Nanobody mutations against a Shewanella nuclease

Target, a nuclease from Shewanella: MSDAVWYLYMIRCRQGQLYTGITTDIARRFKEHQTGGAKAAKYLKGKGPLKLCYQEQVGNHSAALKREIVVKKLNKNAKLALIQSDAS

Starting nanobody, numbered sequentially along the chain: EVQLVESGGGVVQPGGSLRLSCAASGFTFSNRNLYWYRQAAGIERELIASILSDGTPIYVDSVKGRFTISRDNSENTMYLQMNSLRAEDTGLYYCAARRRISPYGYSQYWGQGTLVTVSS

Co-folded model of the target and the binder:
């Protein structure tokens, strides 16, 4: 019953691995992953430095969960296309 | 400056079709991912479709099979073909694009929205 807006984000690890997650607060969640404590995703521990390489607004929690499934199923090339953009 | 202008909204009956357009300027269109969002009354904007720079479309389940996102890079225009429209599709439809503003951050640009009303 939350009115919170959910986001999807992707993190690039040192070796180029990509991690996908959802959250209502990207800055908080990324800091938790960077810190590496109990709140950090197990997959990301020891794989720093971490780089937040993609973020998008999704909608409510149900929408974010569904979007997360879709994005996780993308092959590597499609995930790379998703995160690439012109900085200018 | 970045500009996104949606058009093509209107009033249709259930089962009907509409084609929305998003005319873009102020950035290199062909190398950007593009997005359609929908906002129903009393609800936050929700992502419904995206089209990647390589042309790959991604849909939410509620529109998959009924809506088709496409892009025409020569015209700097993205489209949303909406078929088999239902009352729950009523809402304000926005296109969006993203601009990287730092190695770690993006700014999201929105159009003004185009209204779609599905009513009998």

Every structure, and every gain or loss described here, was computed rather than measured.

Y35→G, in the binder's CDR1, ranked worse than the starting design. The tyrosine had hydrogen-bonded to target Y54, and the glycine variant could not be placed reliably on the target. Removing the whole side chain probably cost that bond and left a gap.

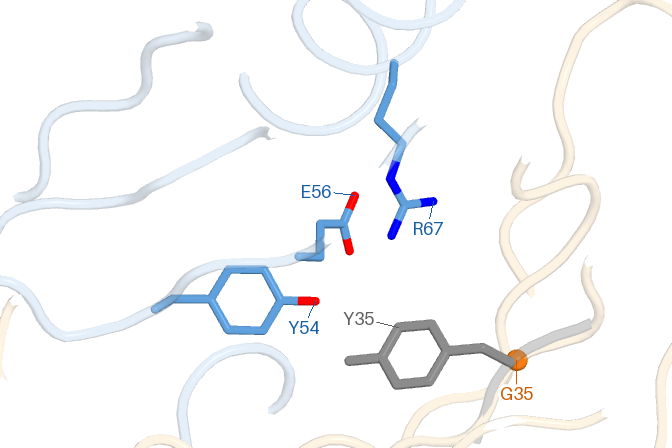
Y35→G near target Y54, E56 and R67, with the old side chain gray, the new residue orange and target residues blue. Each close-up shows one of several predicted models, with close polar atoms joined by dashes; the description keeps to bonds found in a majority of the models.

Y35→F + I58→E + R100→V was predicted to weaken binding. In the starting design, binder Y35 bonded to target Y54, I58 in CDR2 lay against target R67, V70 and L74, and R100 in CDR3 only grazed target C53 and D86. Phenylalanine lacks the hydroxyl needed for the first of these contacts, but no dependable complex emerged, and the loss could not be assigned to one mutation.

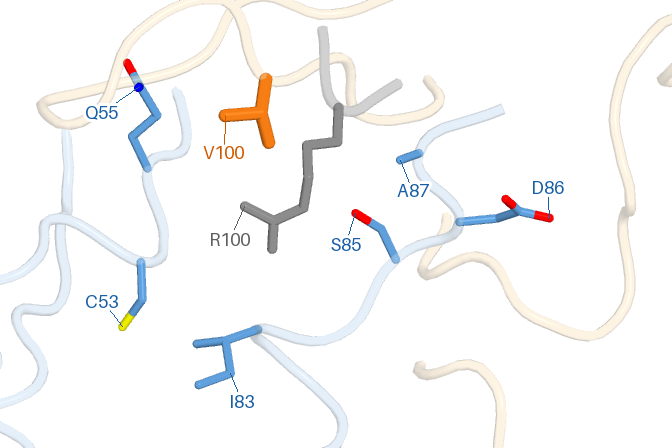
R100→V, overlaid on the earlier pose near target C53, S85 and D86.

N31→T + N33→Q + R98→N came out behind in the prediction. Binder N31 had been peripheral, near target Q84 and S85, whereas N33 and R98 had hydrogen-bonded to the target backbone at L82 and Q55, respectively. Such bonds depend on reach, so lengthening one side chain and shortening the other may have broken them, although the variant's placement was too uncertain to tell.

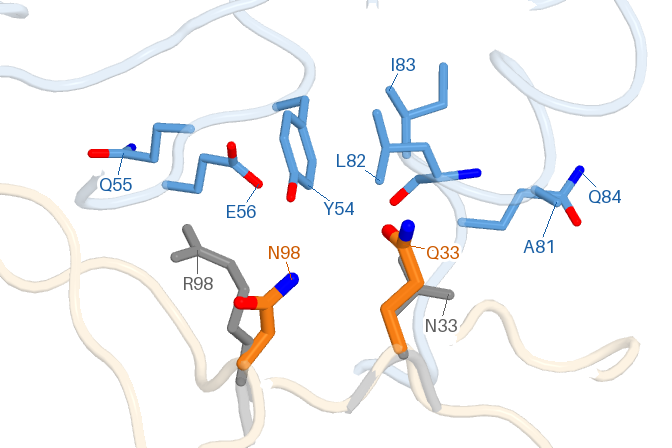
N33→Q and R98→N, overlaid on the earlier pose near target Q55, E56 and L82.

I58→E + R98→Y + Y106→V was predicted to be deleterious. It put a charge beside target V70 and L74 and replaced two CDR3 residues that held a target strand, R98 at the backbone of Q55 and Y106 at that of C53. A looser grip on this strand was plausible, but there was no trustworthy pose to confirm it.

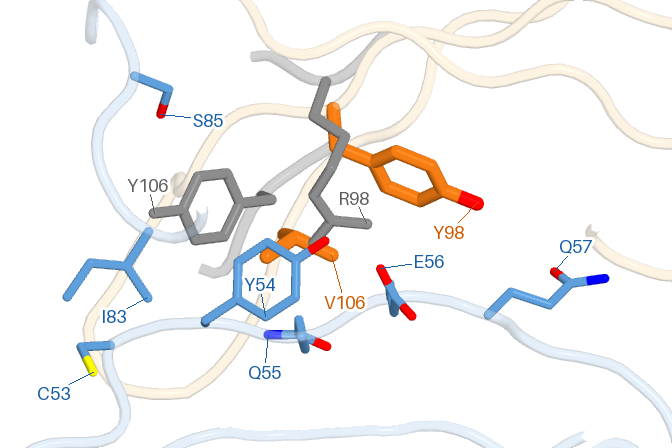
R98→Y and Y106→V, overlaid on the earlier pose along target C53 to Q57.

S50→Q, in CDR2, was expected to reduce affinity. The small serine had hydrogen-bonded to target R67. Glutamine can also form hydrogen bonds but may have been too long for this spot; the prediction did not settle on a binding mode for it.

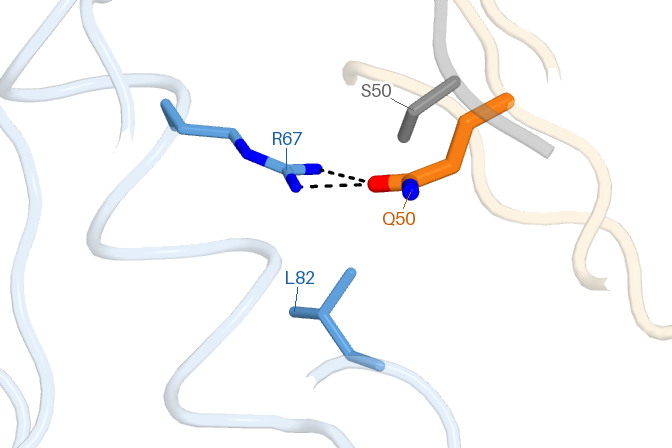
S50→Q near target R67 and L82.

N31→S + N33→Y + Y104→F ranked worse, leaving the starting design as the running best. Binder N31 and Y104 had made only glancing contacts, the latter with target L52 and Q55. That made the bulky ring at position 33, where asparagine had bonded to the backbone of target L82, the likeliest cause, though the mutations were not separated and the complex was poorly defined.

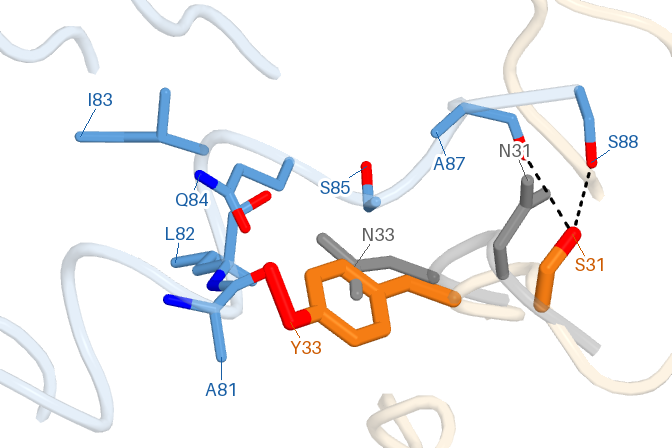
N33→Y and N31→S near target L82, Q84 and S85.

N31→T + L52→V + Y106→F was predicted to strengthen binding and became the running best. T31 stayed at the fringe, by target Q84 and S85. In CDR2, the smaller V52 kept its contact with target L82 and exchanged A78 for A81, while binder I58 lost contact with target L74. F106 gave up the hydrogen bond to the backbone of target C53 and lay along C53, Y54 and Q55, where tyrosine had packed only against Q55. Broader ring contact may have outweighed the lost bond, but this variant alone could not apportion the gain.

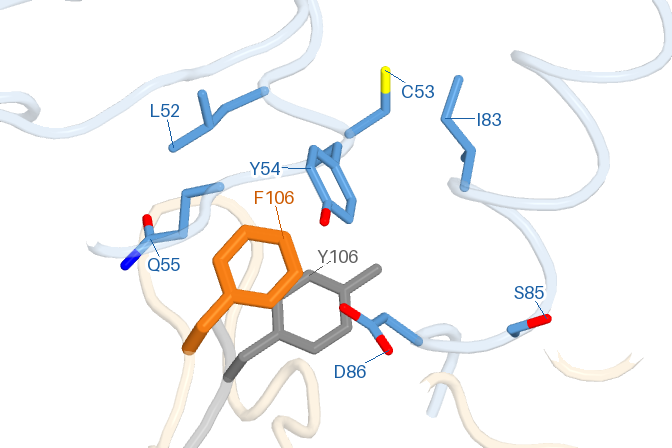
Y106→F near target C53, Y54 and Q55.

Adding S53→P in CDR2 came out ahead in the prediction, and the mutation was kept. Serine had hydrogen-bonded to target S85, whereas proline made no persistent contact. Binder R32 also lost its bond to the S85 backbone, and F106 its contact with target Y54. These losses did not explain the improvement; proline may have stiffened the loop in a useful shape.

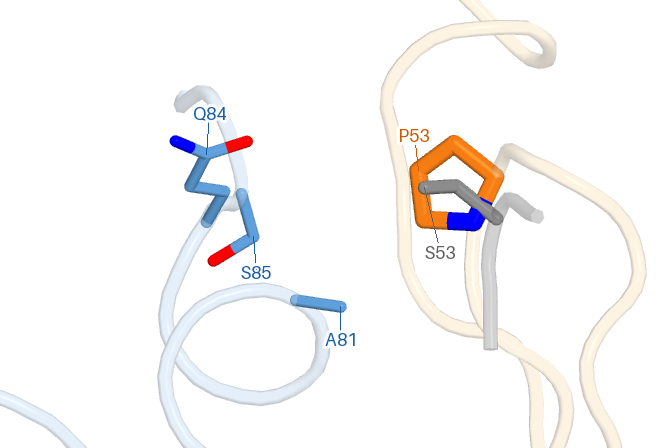
S53→P near target A81, Q84 and S85.

P57→T + I58→E + G105→P ranked better and was carried forward as the running best. Binder position 57 had no lasting target contact before or after, and P105 lost glycine's faint contact with target Q55. I58 had by then rested on target L82, while E58 only brushed R67, V70 and L74, with no salt bridge modelled. Elsewhere, binder S50 lost its bond to target R67. Binder R98 let go of target E56 and the Q55 backbone, bonding instead to the backbones of C53 and L82 and lying against Y54. The arginine thus bridged a strand and a helix. Proline in CDR3 might have encouraged this shift, but no mutation was isolated. Because I58→E had also appeared in two losing variants, those losses had evidently not ruled it out.

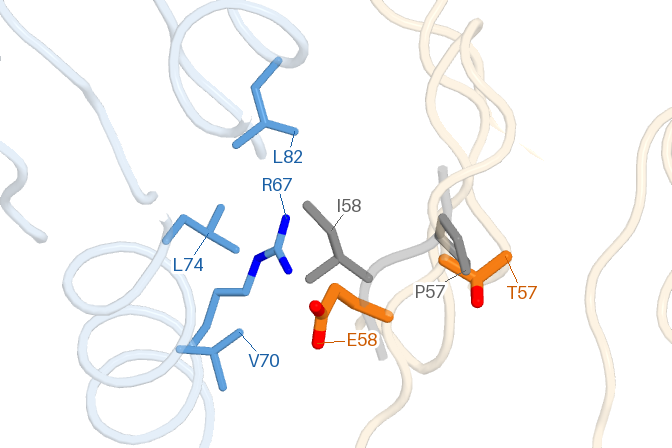
I58→E and P57→T near target R67, V70, L74 and L82.

N33→Q on its own was predicted to weaken binding greatly. In the running best, N33 bonded to the backbone of target L82, lay against S85 and hydrogen-bonded to that serine through both side chain and backbone. With glutamine, no reliable complex was found. Since the amide group was retained, a single extra methylene probably sufficed to spoil a closely fitted network.

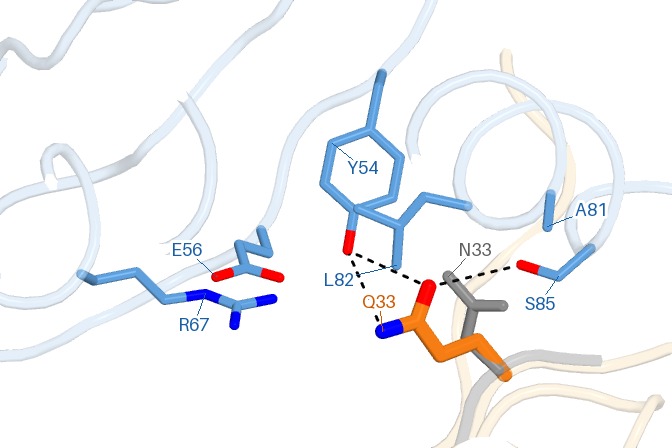
N33→Q near target A81, L82 and S85.

D54→I, in CDR2, came out behind the running best in the prediction. Aspartate had hardly reached target A81, whereas isoleucine packed against it, as did binder V52. However, binder R98 returned to target Q55, losing its bonds to the C53 and L82 backbones and its contact with Y54. The added hydrophobic contact apparently did not make up for that bridge.

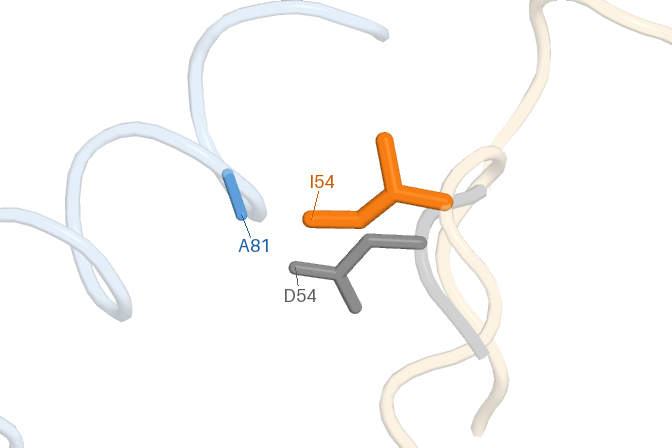
D54→I beside target A81.

F106→M was expected to reduce affinity. The phenylalanine now sat against target Y7, I26, Q55, E56 and Q57, while methionine merely skimmed Q55. Hydrophobicity alone seemed insufficient, as a flexible chain did not reproduce the coverage of the flat ring.

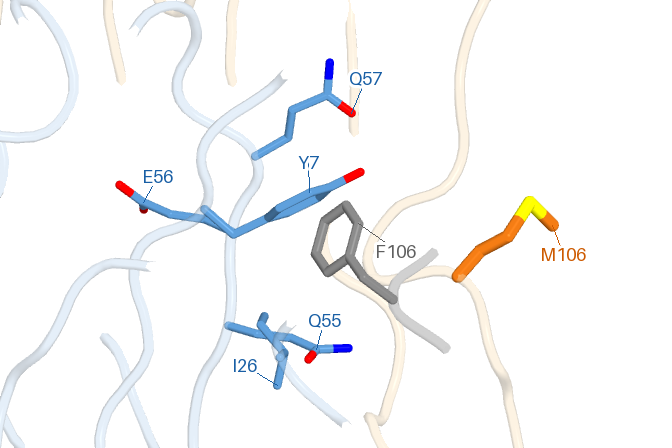
F106→M near target Y7, I26 and Q55 to Q57.

T31→Q + Y35→F + R98→N ranked far worse. The binder adopted a different pose, in which Q31 lightly touched target L82 instead of S85, D86 and S88, and F35 lay on target Q57 without the bond to Y54. R98 had bonded to target S85 and the backbones of C53, L82 and I83, but the shorter N98 engaged only E56 and Q57. Losing the polar anchors at 35 and 98 together probably let the binder shift, though their shares were unknown.

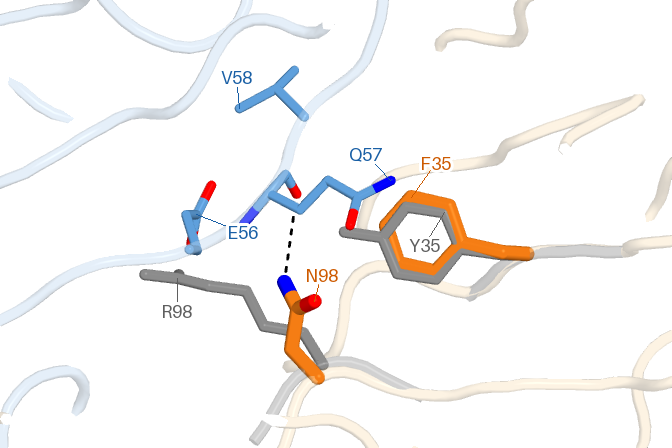
R98→N and Y35→F near target E56, Q57 and V58, with the old binder overlaid on the new pose.

N33→Q + R98→N + R99→Y was predicted to be strongly deleterious. Binder R99 had scarcely met target D86, but N33 and R98 had both held the end of the target helix around L82 and S85. The variant had no well-defined pose. N33→Q had already caused a large drop alone, so little could be learned about the other two mutations.

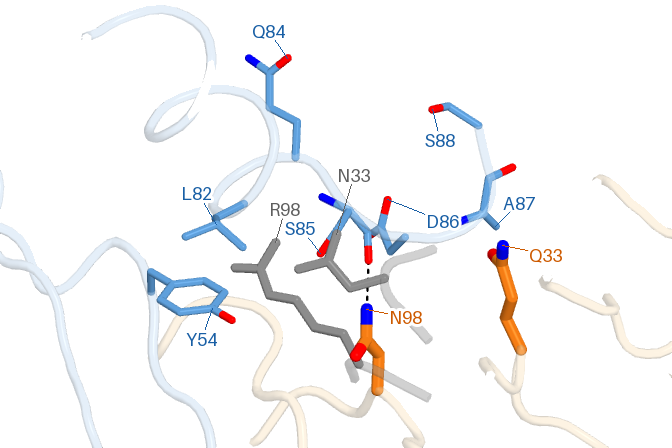
R98→N and N33→Q near target Y54, L82, S85 and D86.

T31→N + T57→P + F106→Y, which restored three starting residues, came out far behind in the prediction. Binder position 31 remained marginal and position 57 stayed clear of the target. Y106 touched target Q55 and bonded to it through its own backbone, but no longer covered Y7, I26, E56 or Q57. Binder I101 also came away from target L52, C53 and Y54. A new contact between framework E44 and target D3 apparently could not offset this loosening of CDR3.

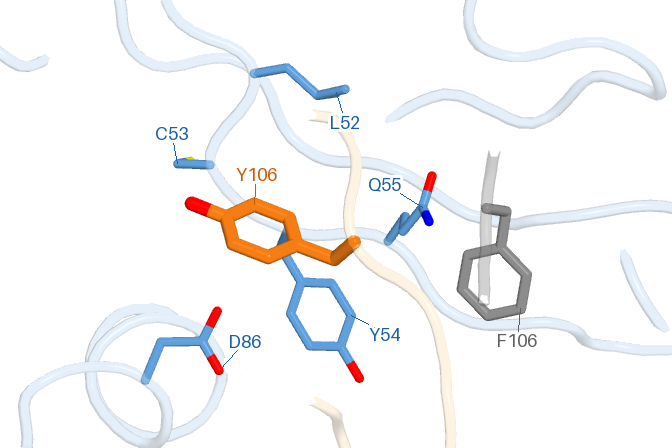
F106→Y near target L52 to Q55, with the old binder overlaid on the new pose.

F106→Y alone ranked far worse than the running best. Tyrosine again made a backbone hydrogen bond to target Q55, but the ring's packing was gone, and binder I101 lost target L52. The added hydroxyl was therefore enough for a large loss in this background, perhaps because it was too bulky or too polar for the surface by target Y7 and I26. This also suggested that Y106→F had contributed to the earlier gain.

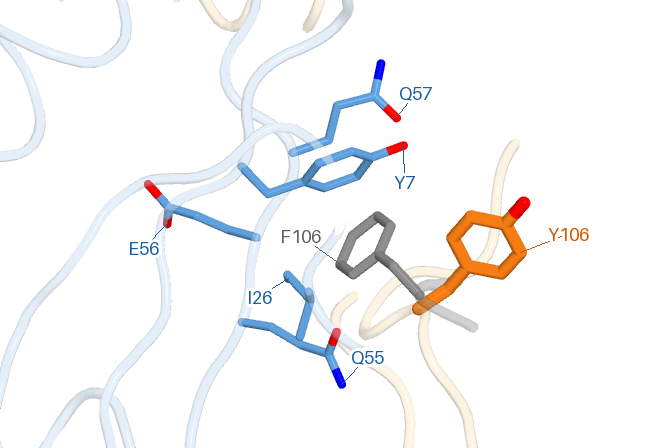
F106→Y near target Y7, I26 and Q55 to Q57.

The overall best design carried N31→T + L52→V + S53→P + P57→T + I58→E + G105→P + Y106→F. It ranked far better than the start, and its interface was predicted with moderate confidence.

Final sequence: EVQLVESGGGVVQPGGSLRLSCAASGFTFSTRNLYWYRQAAGIERELIASIVPDGTTEYVDSVKGRFTISRDNSENTMYLQMNSLRAEDTGLYYCAARRRISPYPFSQYWGQGTLVTVSS

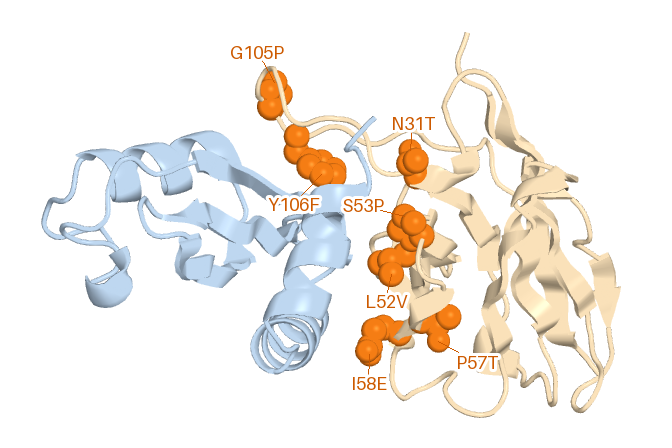
The whole final complex, with the target pale blue, the binder pale orange and side chains that differ from the start as orange spheres.

The predictions favored a binder that held both the target strand from L52 to V58 and the helix end around L82 to S85. The clearest preferences, each backed by single mutations, were for asparagine at binder position 33, fitted to target L82 and S85, and phenylalanine at 106, spread over target Y7, I26 and the strand. A small serine at 50, proline at 53 and aspartate at 54 also beat the one alternative tried for each. Tyrosine at 35 supplied a bond to target Y54, and a long arginine at 98 joined strand and helix, although it was only ever replaced alongside other mutations.

Around these, binder I101 covered the strand, V52 lay on target L82, and R32 formed a salt bridge with target D86. Framework Y37 and W110 met target Q57, and L47 paired with the backbone of target V58. None of these supporting residues was tested individually. The predictions disfavored enlarging positions 33 or 50, stripping the side chain from 35, placing tyrosine or methionine at 106, and gaining peripheral hydrophobic contact at the expense of the R98 bridge.